Side-chain replacements in a nanobody designed against Toxocara canis glutaredoxin-1

The target was glutaredoxin-1 from Toxocara canis: MSGAKKFVDTLVANRKVVVFLKATCPYSAKARSAISSFALKKNAVEWIDLNGRSDAANIQDYLLKITGARTVPRVFIGGKFFGGGDDTVSAKENGLLADTLRSVGAI

The starting binder was a nanobody (VHH): QVQLVESGGGLVQPGGSLRLSCAASGFIPDIMLMGWYRQAPGKQRELVARFLNPDSTNYADSVKGRFTISGDNAKNTVYLQMNSLKPEDTAVYYCNAFIRRPGRGGGFAEYWGQGTQVTVSS

Folding the sequences together gives this model.
Amino acid sequence: MSGAKKFVDTLVANRKVVVFLKATCPYSAKARSAISSFALKKNAVEWIDLNGRSDAANIQDYLLKITGARTVPRVFIGGKFFGGGDDTVSAKENGLLADTLRSVGAI
Amino acid sequence: QVQLVESGGGLVQPGGSLRLSCAASGFIPDIMLMGWYRQAPGKQRELVARFLNPDSTNYADSVKGRFTISGDNAKNTVYLQMNSLKPEDTAVYYCNAFIRRPGRGGGFAEYWGQGTQVTVSS
Repeated sequence: MSGAKKFVDTLVANRKVVVFLKATCPYSAKARSAISSFALKKNAVEWIDLNGRSDAANIQDYLLKITGARTVPRVFIGGKFFGGGDDTVSAKENGLLADTLRSVGAI
Repeated sequence: QVQLVESGGGLVQPGGSLRLSCAASGFIPDIMLMGWYRQAPGKQRELVARFLNPDSTNYADSVKGRFTISGDNAKNTVYLQMNSLKPEDTAVYYCNAFIRRPGRGGGFAEYWGQGTQVTVSS
């Protein structure tokens, strides 16, 4: 718990965009595609693949606590939980994703 | 039903100041982004400022250094402090918000206020 909390909170606070994902998850792939469709600035997005991590379950338990779900992807923008895969794709379609990325200087 | 209510518009002399407020009322699950747009007669609506959080704001070039957007998360409210007003700032100012729909996978809905008139005239 404290290790996962520190890891997640530090990343989310210090990066413009943080995405917790599993490379094998179709919803993670959709969110990654939506975000990557923009001209992202160098190092604007921290991609955290939970596959193969020994602490994956601890991270997902903490993500459940702070976002309401263990599911991936979990997308954070500007230190704030943005949404899951469906939220991210929907936000691209209605302009919210672009506006939010621009507000944090990620594009 | 979510409603955005603007206030604080009015008539002011050039060089003057106004403070606009926009409050979201109704059932508000989660506000992702709020902002201000404006539309002068015969012109397209244009972005003025966006607010994600105090460290993540964005401004149109024409208002940088003169306008400041801020927010009060406890009240679901954003403010636009407008200083050094010019006749070119005359427009209807609209509040805009993206708010999460209830339920899983519901996405975000975009809301607009009814607008508040700002007139800058000598």

The site on the target combined strand residues, including K80 to G83, with helices bearing D86, D87 and L96 to V104. It offered nonpolar surface at F82 and L96, bordered by charged side chains. Numbering ran sequentially along each chain rather than by an antibody scheme. All structures and affinity outcomes were computed predictions, with no experimental measurement behind them. Each variant was compared with the parent sequence, meaning the best design up to that point.

1. The first variant combined F98M and G105E in CDR3, where F98 had packed against target L96 and G105 had grazed target D87. The pair was expected to reduce affinity, and the parent sequence was kept. M98 still met L96. E105 formed a salt bridge with target R74 but lay near target D86 and D87, whose repulsion may have offset it.

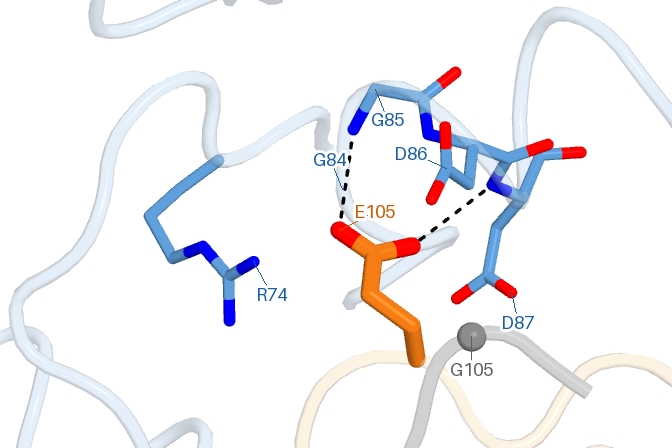
G105E beside target R74, D86 and D87, with the old side chain gray, the new one orange and target residues blue. Only one of the repeated predictions is pictured each time, with dashes for its possible hydrogen bonds; only those that persist from model to model count as bonds in the text.

2. F98E accompanied G105E, altering the same contacts with target L96 and D87. Predicted affinity fell sharply. E105 found no stable partner, and binder L33 lost L96. Only position 98 distinguished this variant from the first, suggesting that a carboxylate suited the nonpolar L96 less well than methionine did.

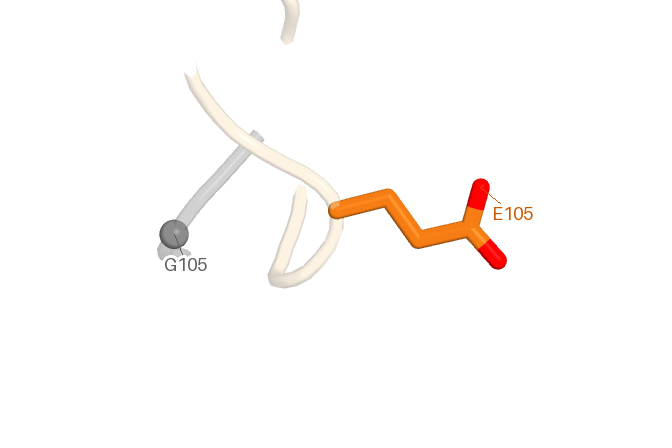
G105E, with the old binder superposed on the new pose and no target residue near enough to draw.

3. S56D changed a CDR2 residue resting on target V104, and F108P a CDR3 ring lying against target D87 and L96. Lower affinity was expected. The binder shifted, D56 moved to target S103, and binder I31 lost its backbone hydrogen bond to target K80. P108 retained both partners, so the altered pose may have mattered more.

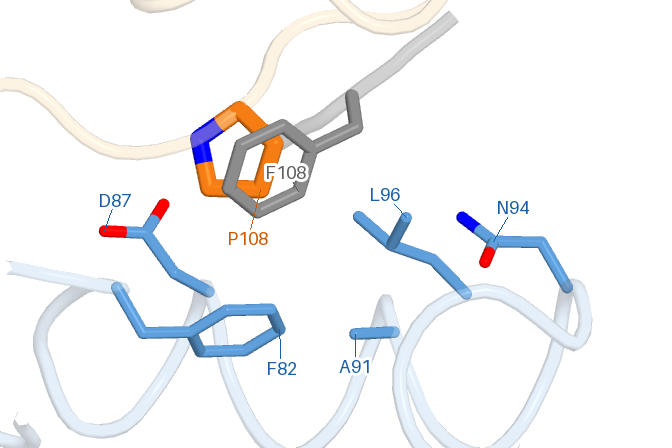
F108P among target F82, D87, A91, N94 and L96.

4. L52I, F98L and G105S replaced residues that had touched target T100, L96 and D87, respectively. These seemingly mild changes were expected to reduce affinity greatly. No reliable pose emerged, leaving the cause unresolved.

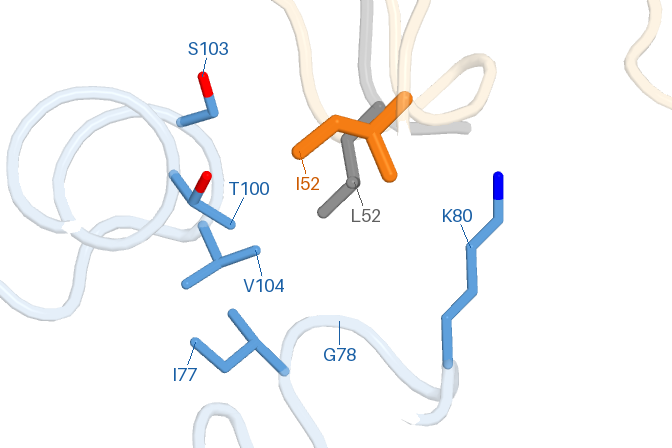
L52I near target G78, K80, T100 and V104.

5. I31A and L33I in CDR1 were joined by F108Y. I31 had bonded through its backbone to target K80, L33 had packed on target L96 and D99, and F108 on D87 and L96. The prediction was a large loss of affinity, with no dependable binding geometry. Altered branching and an added hydroxyl might both have disturbed packing around L96.

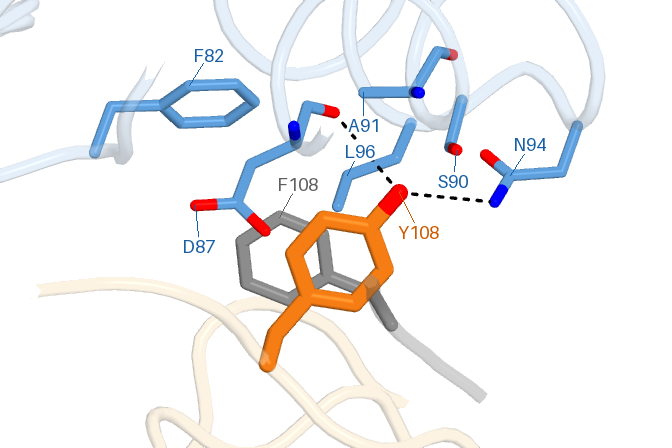
F108Y near target F82, D87, A91 and L96.

6. N53Y replaced a CDR2 hydrogen bond to the backbone of target G78, and R104H a faint CDR3 contact with target G68 and A69. Affinity was expected to drop steeply. In a shifted pose, Y53 only brushed target K80 and H104 only G68. The bulky ring may have been a poor substitute for a short polar amide.

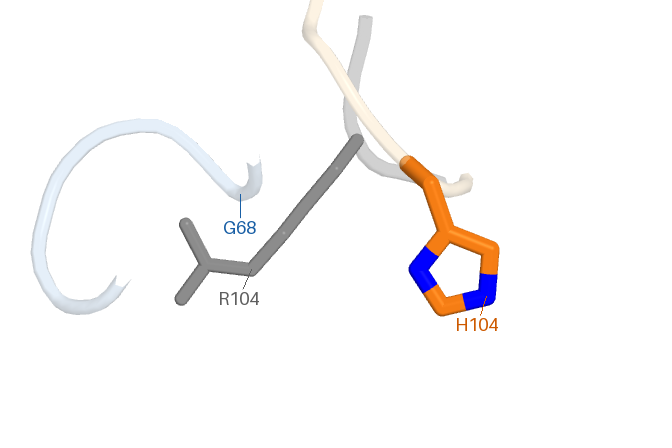
R104H near target G68, with the old binder superposed on the new pose.

7. I31E, L33F and F108L altered the backbone contact with target K80 and two side chains flanking target L96. Together they were expected to reduce affinity. The binder moved: E31 merely skirted K80, F33 kept L96, and L108 turned to target F82, which binder M32 lost. Resizing the nonpolar residues probably rearranged their packing.

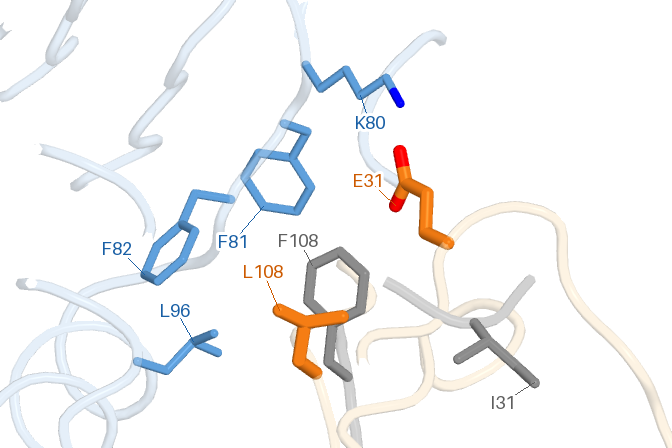
F108L and I31E near target K80, F81, F82 and L96, with the old binder superposed on the new pose.

8. S56G removed the side chain on target V104, while R100N replaced a CDR3 arginine that had formed a salt bridge with target D87 and a hydrogen bond to the target F82 backbone. A severe reduction in affinity was predicted, and the binder could not be placed with confidence. Asparagine presumably lacked the reach and charge for that double role.

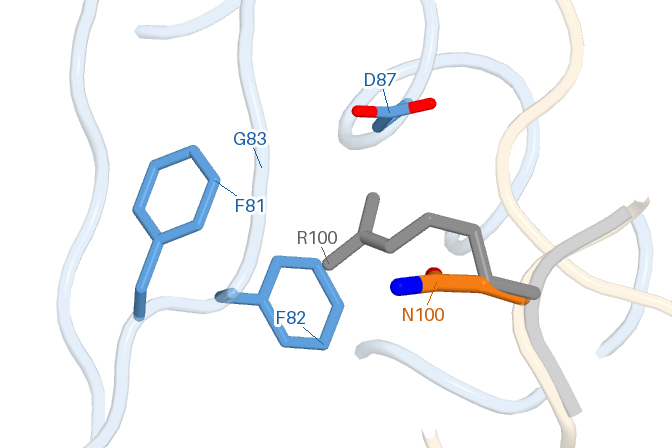
R100N near target F81, F82 and D87, with the variant superposed on the parent pose.

9. M32L, R50S and F108T were made together. M32 had packed on target F82 and F108 on target D87 and L96; R50, in CDR2, had paired with target D99 while lying near the like-charged target R102. Expected affinity was much lower. S50 hydrogen-bonded to target S103, but L32 and T108 made only glancing contacts, suggesting that new polar bonds could not repay the lost packing.

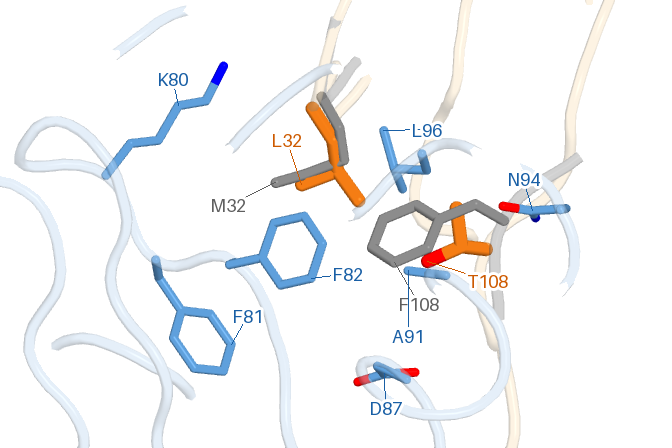
M32L and F108T near target K80, F82, D87 and L96.

10. N53Q, R100A and G106Y changed the bond to target G78, the links to target F82 and D87, and a faint CDR3 contact with D87. The combination was expected to reduce affinity heavily and gave no trustworthy pose. Loss of binder R100 was again a plausible, though unisolated, cause.

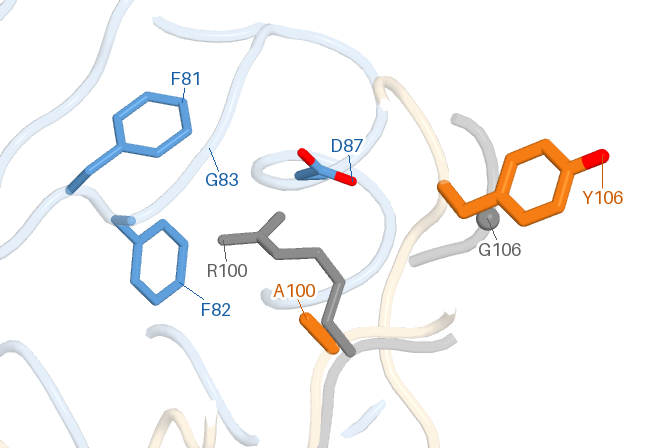
R100A and G106Y near target F81, F82 and D87, with the variant superposed on the parent pose.

11. N58H in CDR2 accompanied R104D and G106R in CDR3. The old residues had only grazed the target, at R102 and S103, at G68 and A69, and at D87, respectively. This variant was expected to enhance affinity and became the parent sequence. H58 packed on R102, and D104 formed a salt bridge with target R74 despite nearby D87. Binder G105 and R106 bonded to D87 through their backbones, and binder T57 gained a backbone-to-backbone bond with S103. The benefit probably came from engaging underused positions while sparing the central packing.

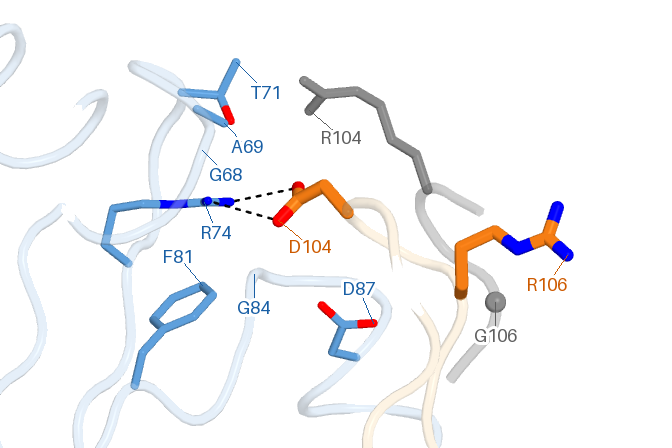
R104D and G106R near target G68, A69, R74 and D87.

12. R50N removed the arginine paired with target D99 and close to target R102, while H58E replaced the histidine packed on R102. Predicted affinity rose, and both replacements were carried forward. N50 scarcely touched the target, but E58 formed a salt bridge with R102, albeit near D99. Exchanging repulsion for attraction at R102 was a likely reason. Binder R106 also gained a salt bridge with target D87, while binder D104 lost its bridge.

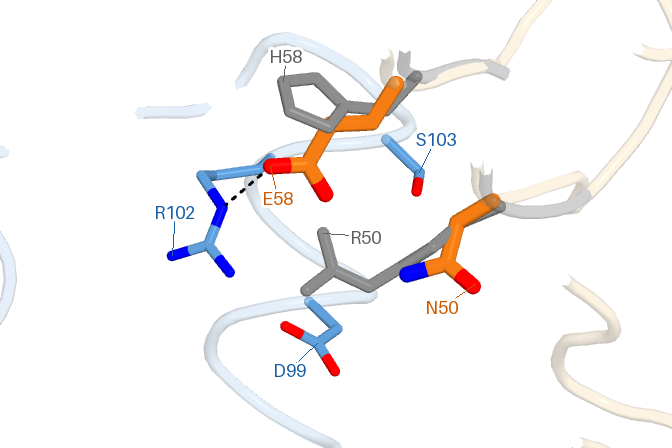
H58E and R50N beside target D99, R102 and S103.

13. G103R and E110K changed two CDR3 residues without lasting target contacts. Affinity was expected to remain about the same, so the parent sequence stood. R103 found no steady partner and K110 only brushed target N94. A few contacts appeared elsewhere, without evident benefit.

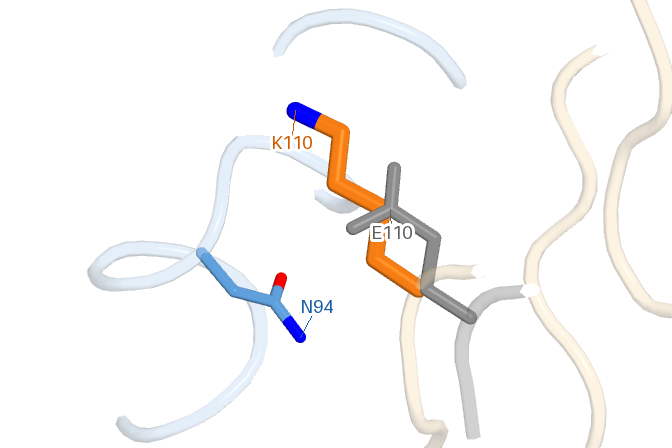
E110K near target N94.

14. L33N replaced the leucine on target L96 and D99, and T57D the residue whose backbone bonded to target S103. A much lower affinity was expected, and the pose was too uncertain to interpret. A polar amide may have fitted poorly against L96.

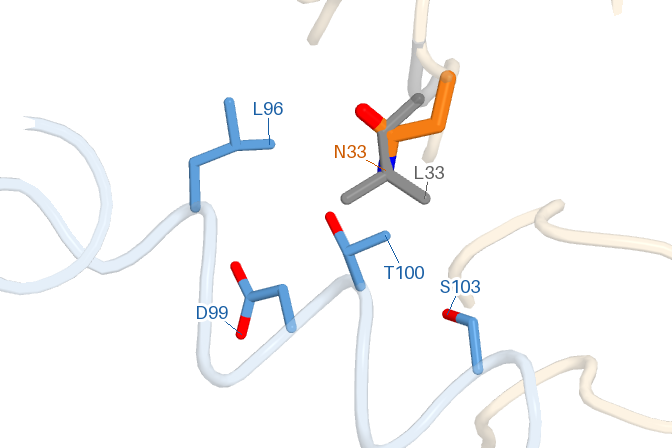
L33N near target L96, D99 and T100, with the variant superposed on the parent pose.

15. E58L and R106K altered the salt bridges to target R102 and D87. The pair was expected to reduce affinity substantially. L58 still packed on R102 but could not complement its charge, K106 hardly reached D87, and binder T57 lost its bond to target S103. Weakening two polar attachments at once probably accounted for the decline.

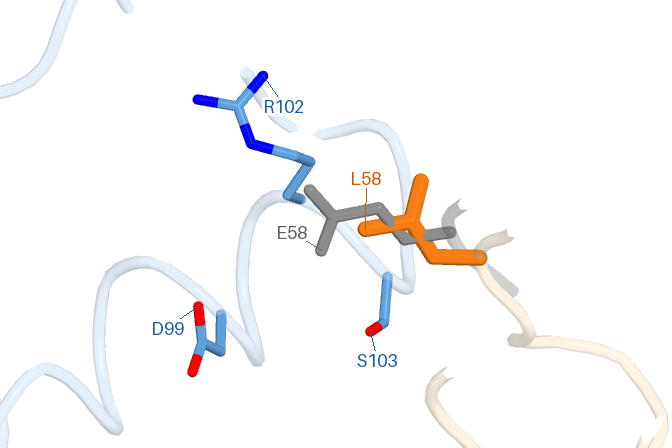
E58L beside target D99, R102 and S103.

16. R106Q replaced the arginine paired with target D87, and E110K a glutamate with no steady partner. Enhanced affinity was predicted, making this the new parent sequence. Q106 bonded to D87 through its backbone, and K110 grazed target N94. Binder D30 gained a salt bridge with target K80 as binder I31 and M32 lost backbone bonds to it; M32 added packing on target L96, and binder F98 on N94. Since E110K had appeared in the neutral variant 13, R106Q was the likelier contributor, though it was never tested alone.

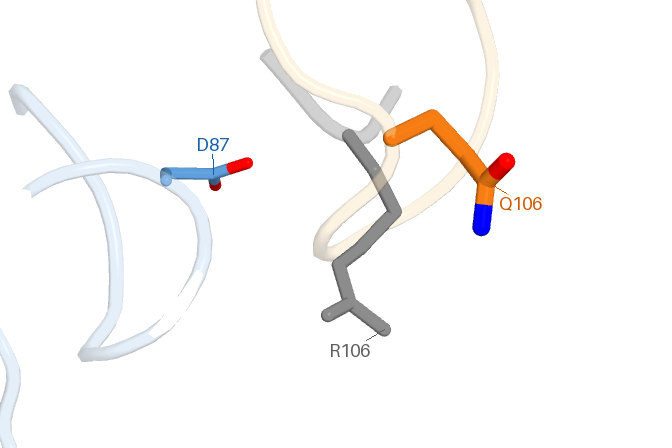
R106Q beside target D87, with the old binder superposed on the new pose.

17. N50Q lengthened a residue barely in contact with target D99 and S103, while F98L replaced the ring on target N94 and L96. Expected affinity fell far below that of the parent sequence. Q50 stayed peripheral. L98 kept only L96, which binder M32 and L33 both lost, suggesting that the ring had supported the surrounding packing.

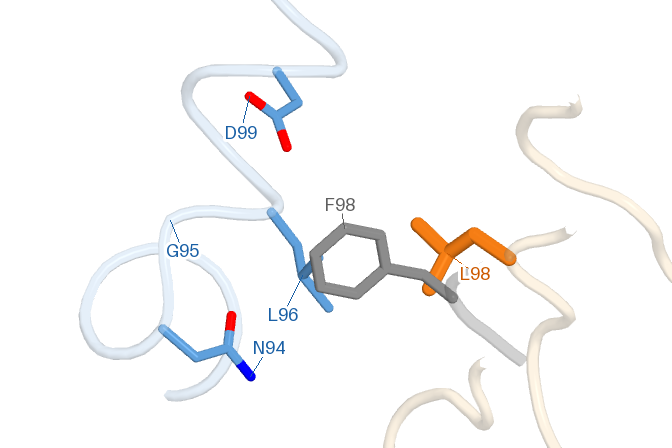
F98L near target N94, L96 and D99.

18. L52H and N53R replaced the CDR2 residues that had packed on target T100 and bonded to target G78. They were expected to reduce affinity markedly. H52 touched target D99, T100 and S103, and R53 lay against target K80, but binder S56 and T57 lost their hold on target V104 and S103. The larger side chains may have unseated the loop.

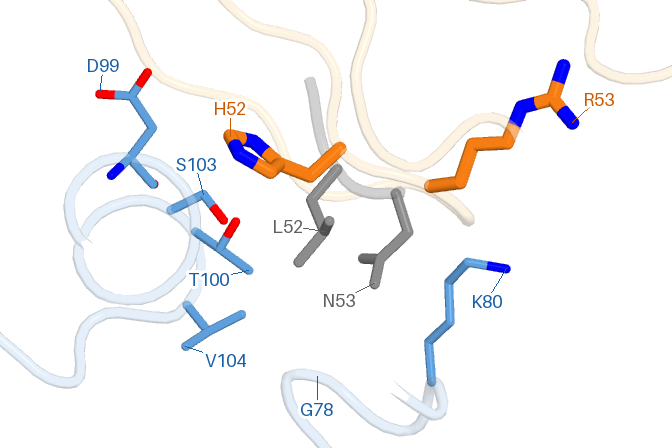
L52H and N53R near target G78, K80, D99, T100 and S103.

19. F98P replaced the ring on target N94 and L96, and G105V a glycine skimming target D86 and D87. The predicted loss of affinity was large. P98 retained only L96, V105 had no steady contact, and binder D30 lost its bridge to target K80. Both replacements restricted the backbone and may have distorted CDR3.

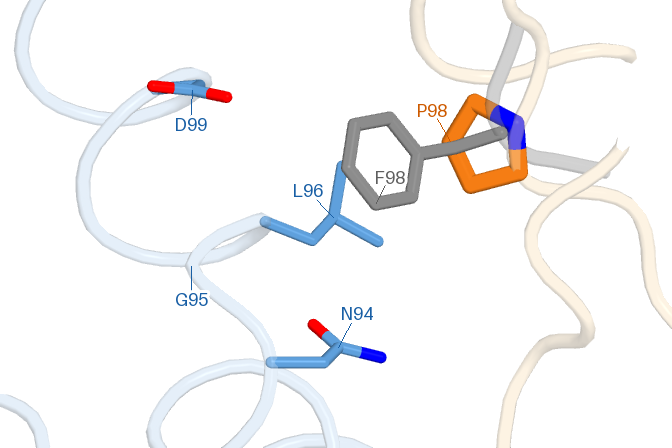
F98P near target N94, L96 and D99.

Variant 16 was the best overall, with a confidently modelled interface and a predicted affinity far above that of the start. It carried R50N, N58E, R104D, G106Q and E110K: QVQLVESGGGLVQPGGSLRLSCAASGFIPDIMLMGWYRQAPGKQRELVANFLNPDSTEYADSVKGRFTISGDNAKNTVYLQMNSLKPEDTAVYYCNAFIRRPGDGQGFAKYWGQGTQVTVSS

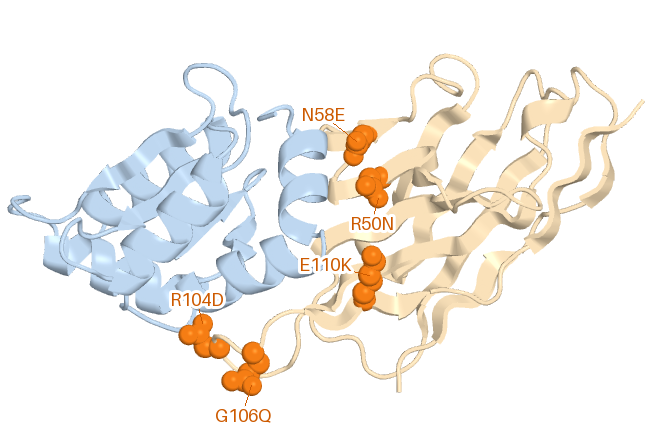
The final complex, with the target pale blue, the binder pale orange and side chains differing from the start as orange spheres.

The predictions favored a nonpolar centre, with binder M32, L33, F98 and F108 gathered around target L96, M32 also covering target F82, and binder L52 on target T100. Around it they favored complementary charges: binder R100 against target D87, and binder D30, E58 and D104 against target K80, R102 and R74, the last bridge being present again in the final model. Short polar residues suited binder positions 53 and 56, near target G78 and V104. Backbone bonds ran from binder T57 to target S103 and from binder Q106 and G107 to D87, so position 106 did not need a positive charge.

The predictions disfavored reshaping the central side chains or making them polar, shortening binder R100, enlarging binder N53 and replacing binder G105. A positive charge near target R102 also appeared less suitable than an acid. Because every variant combined replacements, these preferences were inferred from recurring patterns rather than established for single residues.